Target, a bacterial GIY-YIG domain-containing protein: MKSPCVYILSSKTKVLYIGVTSDLEARLWQHKQKKIPGFTTKYDITTLVHLELLPDMMQAIAREKQLKGWVRAKKIALILEHNPHWEDLSESWYRNSIIIPRDPSTSSG

Starting design, a 79-residue minibinder: EKLSKKEQESMRKFSRKIQRRYERLFERIARRAKLGSAERRRAKRIMRRIMAIMRKTAEAFFRKQVLERRRKRRKKRRQ

Folding the sequences together gives this model.
Amino acid sequence: MKSPCVYILSSKTKVLYIGVTSDLEARLWQHKQKKIPGFTTKYDITTLVHLELLPDMMQAIAREKQLKGWVRAKKIALILEHNPHWEDLSESWYRNSIIIPRDPSTSSG
Amino acid sequence: EKLSKKEQESMRKFSRKIQRRYERLFERIARRAKLGSAERRRAKRIMRRIMAIMRKTAEAFFRKQVLERRRKRRKKRRQ
């Protein structure tokens, strides 16, 4: 596992989704490309508003369950504590590949 | 319940470890996305706010682990 973490995605209307992954970069790309069927695709929930790295997936899953148990106001308070302007924390991560995946390798070999 | 001075120092070391993991992740992403200098500066401002979140969650995680170990030790001794 590369980077166990818990994350919170938001729609434009602040509908929240809490997820867990070992590879945030790949998972978030899938959300932004609407390749994960279900809730986030249905409601266009792709803005990364909160992120926590944890030591392993067991701890990340435990944290995810804790956050899912919080009322909406408590989740919003957590987000606003360090992201008061509701910015997409991944804004620059996919600038050159948001629409079409690219092969980052250009070397002949 | 309060952490000892030694436990507090260990907590800070743990927190720095998690923060360094995020820094390495950020640099990998910035390189892959081929960010220019202006984009890198903007992303660094965002990174600093994420680092504050990471520090808080890493410290909370460490405290939980210490208290869980103490609880298990007390349970064993009570027997």

In the starting model, two binder helices lie across the target strand running from His50 to Leu53. The target offers nonpolar surface at Leu51, Leu53, Pro55, Leu89 and Trp93, with charged groups at Glu25, Glu81, Glu87, Glu91 and Arg95. The structures and binding effects described here, however plausible, are computed predictions and have not been measured. Each round edits the binder, starting from the best design so far, and is judged against that design.

## Round 1: Ile50 to Gln

For this binder, Ile50 to Gln is predicted to be binding-neutral. Ile50, on helix 2, rests against target Leu89. Gln keeps that contact and also meets target His82, forming a hydrogen bond. Elsewhere, binder Leu25 gains target Glu25, while binder Thr57 and Phe61 lose target Glu52 and Pro55, respectively. The gains and losses may cancel. The starting design stays.

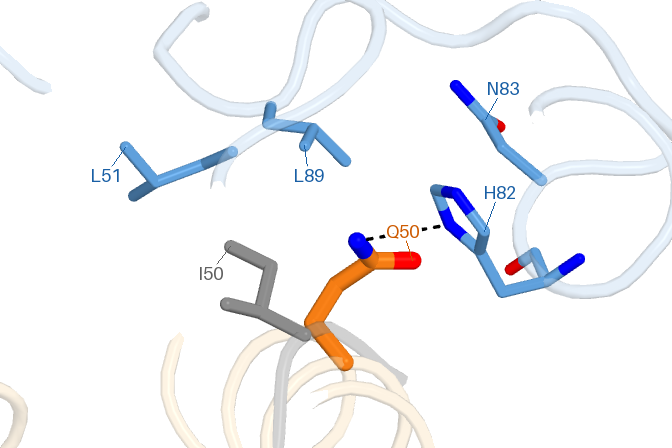
Ile50 to Gln, with the old side chain in gray, the new one in orange, and target Leu51, His82, Asn83 and Leu89 in blue. Throughout, dashed lines are the polar contacts of just the one model drawn; the text counts only contacts that most of the models share.

## Round 2: Arg32 to Gln, Arg49 to Ala

Following Arg32 to Gln and Arg49 to Ala, predicted binding to the target is reduced. Arg32, on helix 1, forms a salt bridge with target Glu25. Arg49, on helix 2, pairs with target Glu87 and hydrogen-bonds to the backbone of target His82. The variant cannot be placed reliably, so its contacts are unknown. Losing positive charge beside acidic residues is a plausible cause, but neither edit can be singled out. Both are dropped.

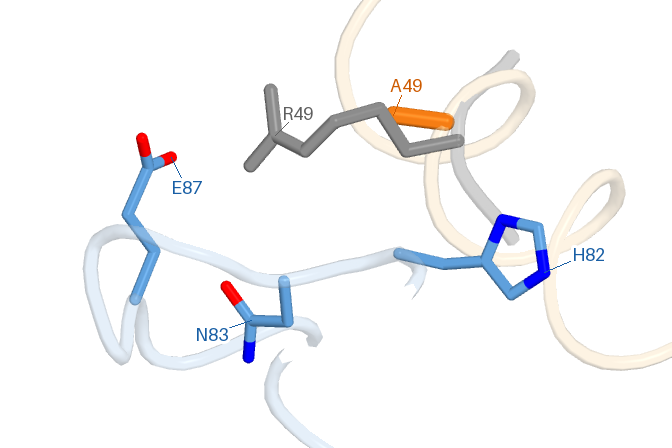
Arg49 to Ala, overlaid on the earlier design's pose, with target His82, Asn83 and Glu87.

## Round 3: Arg42 to Lys

Note: Arg42 to Lys is expected to leave the complex about as strong as before. On helix 2, Arg42 lies against target Glu91 and forms a salt bridge with it. Lys keeps the bridge without the packing, which suggests that either positive side chain serves here. Arg42 stays.

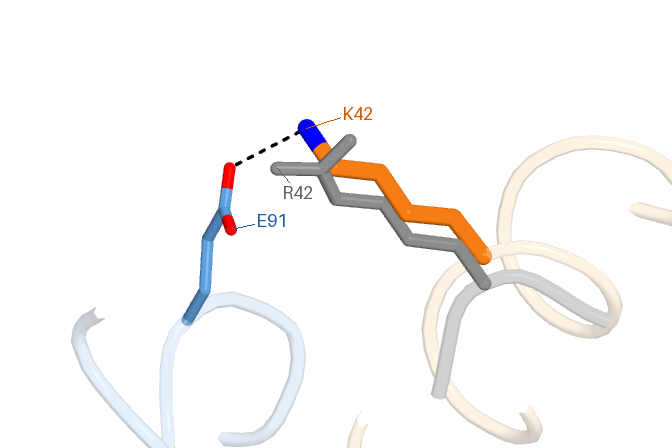
Arg42 to Lys beside target Glu91.

## Round 4: Tyr22 to Lys, Arg32 to Gly

For this binder, Tyr22 to Lys with Arg32 to Gly is predicted to hinder binding severely. Before the edits, Tyr22 on helix 1 covers target Leu51 and Leu53, and Arg32 pairs with target Glu25. Afterward, no trustworthy binding arrangement emerges. Lys would bring a charge to a nonpolar patch, while Gly removes a salt bridge and tends to loosen helices. Any of these effects could contribute. Neither edit is kept.

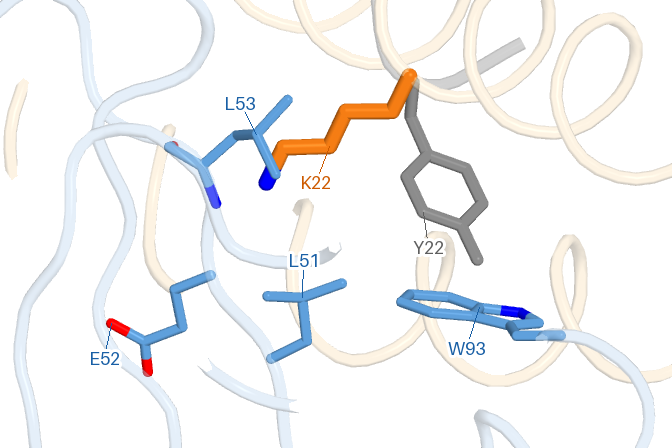
Tyr22 to Lys, overlaid on the earlier design's pose, with target Leu51, Glu52, Leu53 and Trp93.

## Round 5: Ile53 to Val, Met54 to Ser

Following Ile53 to Val and Met54 to Ser, modelled binding is enhanced. Both sit on helix 2, facing the target strand. Ile53 touches target His50 and His82, and Val retains only His82. Met54 lies on target Leu51 and Leu53, whereas Ser meets target Glu52 and hydrogen-bonds to the backbone of target Leu53.

Binder Tyr22 now bonds to the backbone of target Leu51 and Leu53, and binder Arg21 reaches target Pro55. Binder Phe61 loses that proline, and binder Arg49 loses its bridge to target Glu87. Smaller side chains may give polar groups access to the strand's backbone, though the two edits are not tested apart. Both carry forward.

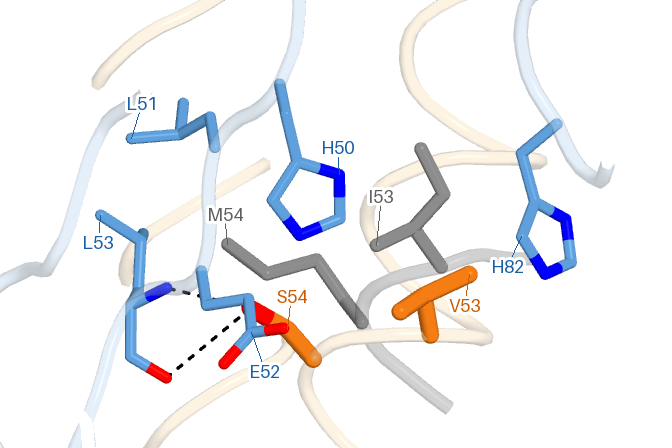
Ile53 to Val and Met54 to Ser, with target His50 through Leu53 and His82.

## Round 6: Arg21 to Glu

Note: Arg21 to Glu is expected to leave binding essentially unchanged. Arg21, on helix 1, hydrogen-bonds to the backbone of target Leu54 and Pro55 and leans on the proline. Glu trades these for a hydrogen bond to target Ser3. That new partner may explain why even a charge reversal is tolerated. Arg21 stays.

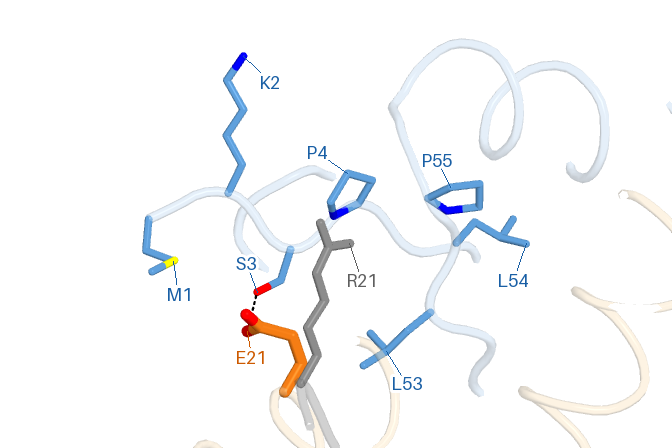
Arg21 to Glu, with target Met1 through Pro4 and Leu53 through Pro55.

## Round 7: Arg28 to Asn, Ile46 to Val

For this binder, Arg28 to Asn with Ile46 to Val is computed to be binding-neutral. On helix 1, Asn gives up the salt bridge from Arg28 to target Glu25 and finds no lasting partner. On helix 2, Val touches target Leu89 as Ile does. Compensation may come from elsewhere: binder Arg49 and Lys56 gain salt bridges to target Glu87 and Glu81, and binder Thr57 gains a hydrogen bond to target Glu52. The edits are set aside.

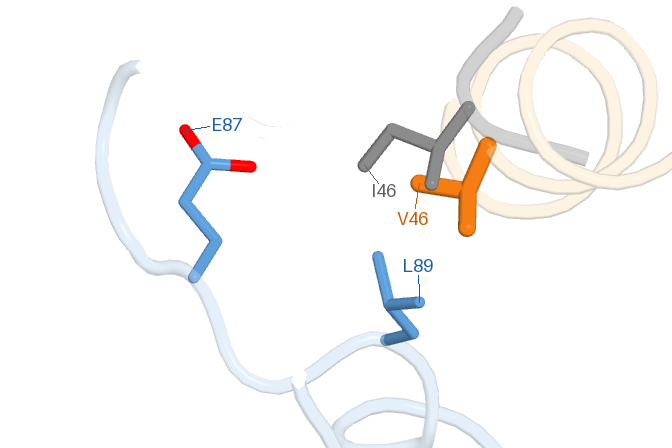
Ile46 to Val near target Glu87 and Leu89.

## Round 8: Ile46 to Leu

Following Ile46 to Leu, predicted binding is effectively unaltered. Leu takes over the contact with target Leu89. Since Ile, Val and Leu all reach it, this spot appears to accept aliphatic side chains of varied shape. Ile46 stays.

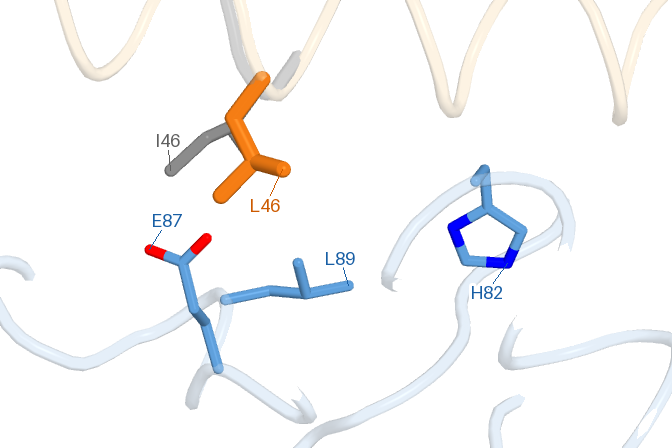
Ile46 to Leu, with target His82, Glu87 and Leu89.

## Round 9: Tyr22 to Phe, Glu68 to Arg

Note: Tyr22 to Phe with Glu68 to Arg is expected to make little difference to the strength of the complex. Phe still rests on target Leu53 but, lacking the hydroxyl, loses the hydrogen bonds to the strand's backbone. Binder position 68, on helix 2, has no stable target contact in either form. Binder Lys56 gains a bridge to target Glu81, and binder Arg24 leaves target Met1. The ring of Tyr22 may therefore matter more than its hydroxyl, although the second edit could mask a cost. Neither is adopted.

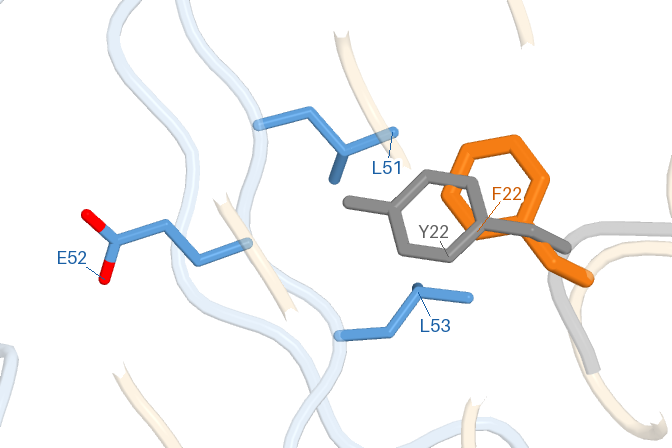
Tyr22 to Phe beside target Leu51, Glu52 and Leu53.

## Round 10: Phe14 to Tyr

For this binder, Phe14 to Tyr is predicted to neither help nor hinder binding. Either ring, projecting from helix 1, sits against target Pro55 and Gln59. The added hydroxyl hydrogen-bonds to that glutamine, but binder Ser54 loses its bond to the backbone of target Leu53, possibly an even trade. Phe14 stays.

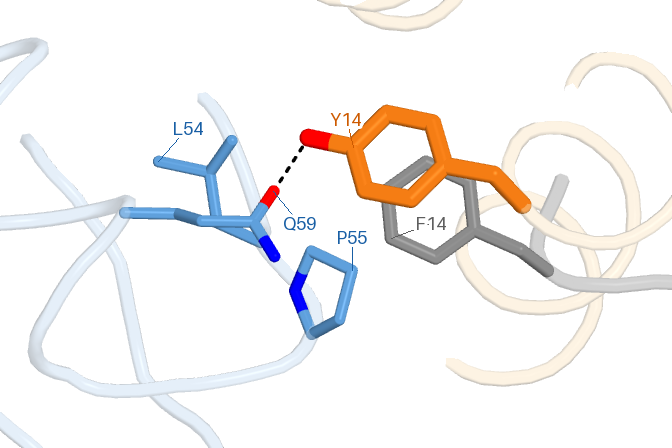
Phe14 to Tyr, with target Leu54, Pro55 and Gln59.

## Round 11: Ile29 to Met, Ala33 to Leu

Following Ile29 to Met and Ala33 to Leu, both on helix 1, computed binding is reduced. Met keeps the contact of Ile29 with target Trp93 and adds target Glu25. Leu also reaches the tryptophan, but the backbone hydrogen bond from Ala33 to target Asn96 disappears. Binder Leu25 and Arg28 lose target Glu25, and binder Arg42 loses its bridge to target Glu87. The longer side chains may crowd this end of the interface and displace their neighbours, with neither edit's share known. Both are dropped.

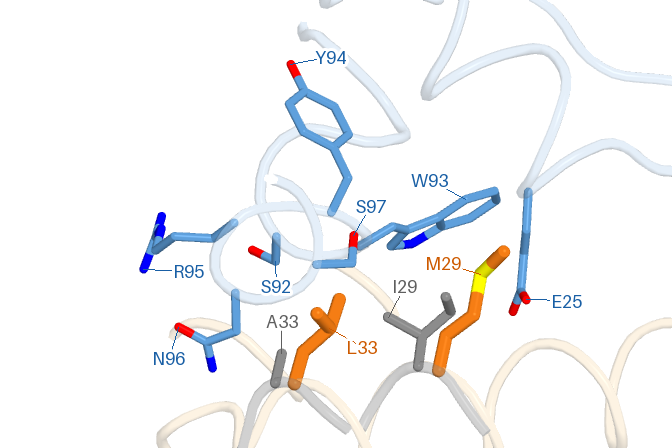
Ile29 to Met and Ala33 to Leu, with target Glu25 and Ser92 through Ser97.

## Round 12: Leu35 to Thr, Arg49 to Tyr

Note: Leu35 to Thr with Arg49 to Tyr is expected to leave affinity about the same. Leu35, in the binder's loop, only grazes target Ser92, and Thr makes no persistent contact. Tyr lies against target His82, as Arg49 does. Binder Glu39, Arg42 and Arg45 gain contacts with target Ser92, Glu91 and Glu87, respectively. Binder Ile18, Tyr22 and Leu25 lose theirs with target Leu54, Leu51 and Glu25. Contact seems to shift from helix 1 to helix 2 without net benefit. The edits are not kept.

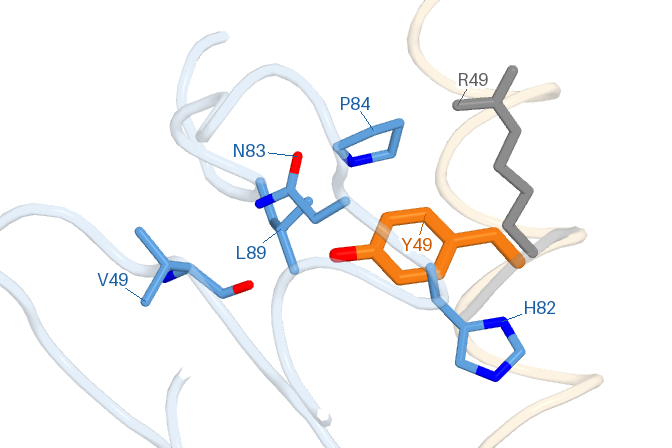
Arg49 to Tyr among target Val49, His82, Asn83, Pro84 and Leu89.

## Round 13: Ile18 to Tyr

For this binder, Ile18 to Tyr is modelled as binding-neutral. Ile18, on helix 1, touches target Leu54 and Pro55, while Tyr settles on target Leu53. Binder Arg21 stops leaning on the proline, and binder Tyr22 loses its bond to target Leu51. The larger ring apparently fits by rearranging its surroundings. Ile18 stays.

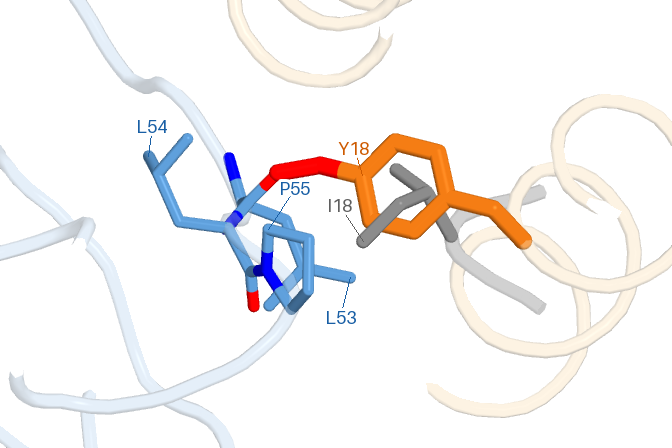
Ile18 to Tyr, with target Leu53, Leu54 and Pro55.

## Round 14: Ile50 to Gln

Following Ile50 to Gln, predicted binding is enhanced. In the best design so far, Ile50 contacts target Leu51 and Leu89. Gln stays against the latter and hydrogen-bonds to the backbone of the former. Binder Thr57 also gains a hydrogen bond to target Glu52 and a contact with target Leu54.

In round 1, the same edit bonds to target His82 and brings no predicted gain. The two backgrounds differ only by binder Val53 and Ser54, so that pair probably lets the amide reach the strand. Gln50 carries forward.

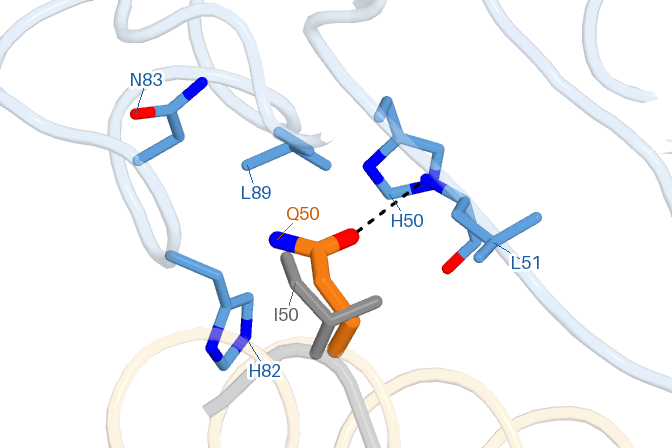
Ile50 to Gln, with target His50, Leu51, His82, Asn83 and Leu89.

## Round 15: Thr57 to Ser, Glu59 to Ala

Note: Thr57 to Ser with Glu59 to Ala, both on helix 2, is expected to strengthen the complex. Thr57 hydrogen-bonds to target Glu52 and touches target Leu54 and Arg63. Ser gives up the leucine, keeps the rest and adds a hydrogen bond to the arginine. Binder Lys17 gains a bond to the backbone of target Pro55, while binder Ile18 leaves target Leu54.

Binder position 59 has no regular target partner before or after, but Ala favors helices and removes a charge, so it could contribute indirectly. The credit cannot be divided, and both edits carry forward.

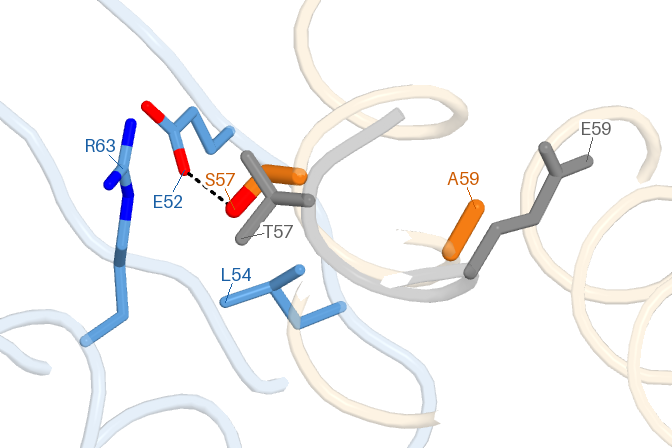
Thr57 to Ser and Glu59 to Ala, with target Glu52, Leu54 and Arg63.

## Round 16: Ala43 to Leu

For this binder, Ala43 to Leu is predicted to help binding. Ala43, on helix 2, makes no consistent contact with the target, whereas Leu just brushes target Ser92 and Trp93. The backbone of binder Ala33 also picks up a hydrogen bond to target Asn96. Leu may steady this end of the binder, but such light contacts do not fully explain the gain. The edit is kept.

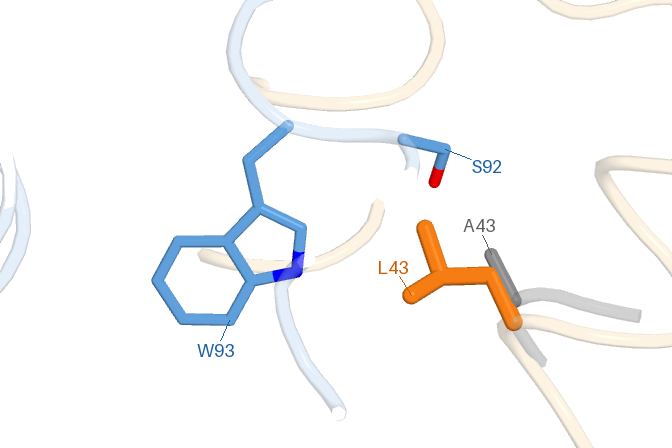
Ala43 to Leu beside target Ser92 and Trp93.

## Final design

The best design overall comes from round 16: EKLSKKEQESMRKFSRKIQRRYERLFERIARRAKLGSAERRRLKRIMRRQMAVSRKSAAAFFRKQVLERRRKRRKKRRQ

It carries Ala43 to Leu, Ile50 to Gln, Ile53 to Val, Met54 to Ser, Thr57 to Ser and Glu59 to Ala, all on helix 2. Its predicted binding is far better than that of the starting design, and its interface is modelled with confidence.

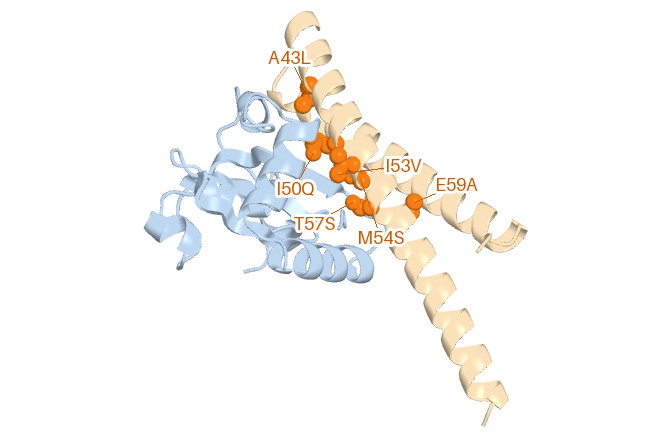
The whole final complex, with the target in pale blue, the binder in pale orange, and side chains that differ from the start as orange spheres.

## What this target wants from a binder

The predictions favor a helix 2 that meets the target strand with hydrogen bonds and little bulk. Binder Gln50 and Ser54 engage the backbone of target Leu51 and Leu53, with a compact Val at binder position 53, and binder Ser57 engages target Glu52 and Arg63. These choices are linked: Gln50 is favored only once Val53 and Ser54 are present.

Around this polar centre, the models favor nonpolar cover: an aromatic ring at binder position 22 over target Leu53, an aliphatic residue at position 46 against target Leu89, and Leu at position 43 near target Trp93. Positive side chains at binder positions 32 and 42 complement target Glu25 and Glu91. Binder positions 14, 18 and 21 tolerate the alternatives tried, and position 49 accepts Tyr alongside Thr35.

The evidence on what to avoid comes entirely from paired edits. The predictions disfavor replacing binder Arg32 together with either Lys at position 22 or Ala at position 49. They also disfavor lengthening binder residues 29 and 33 together beside target Trp93, where Ile and Ala fare better.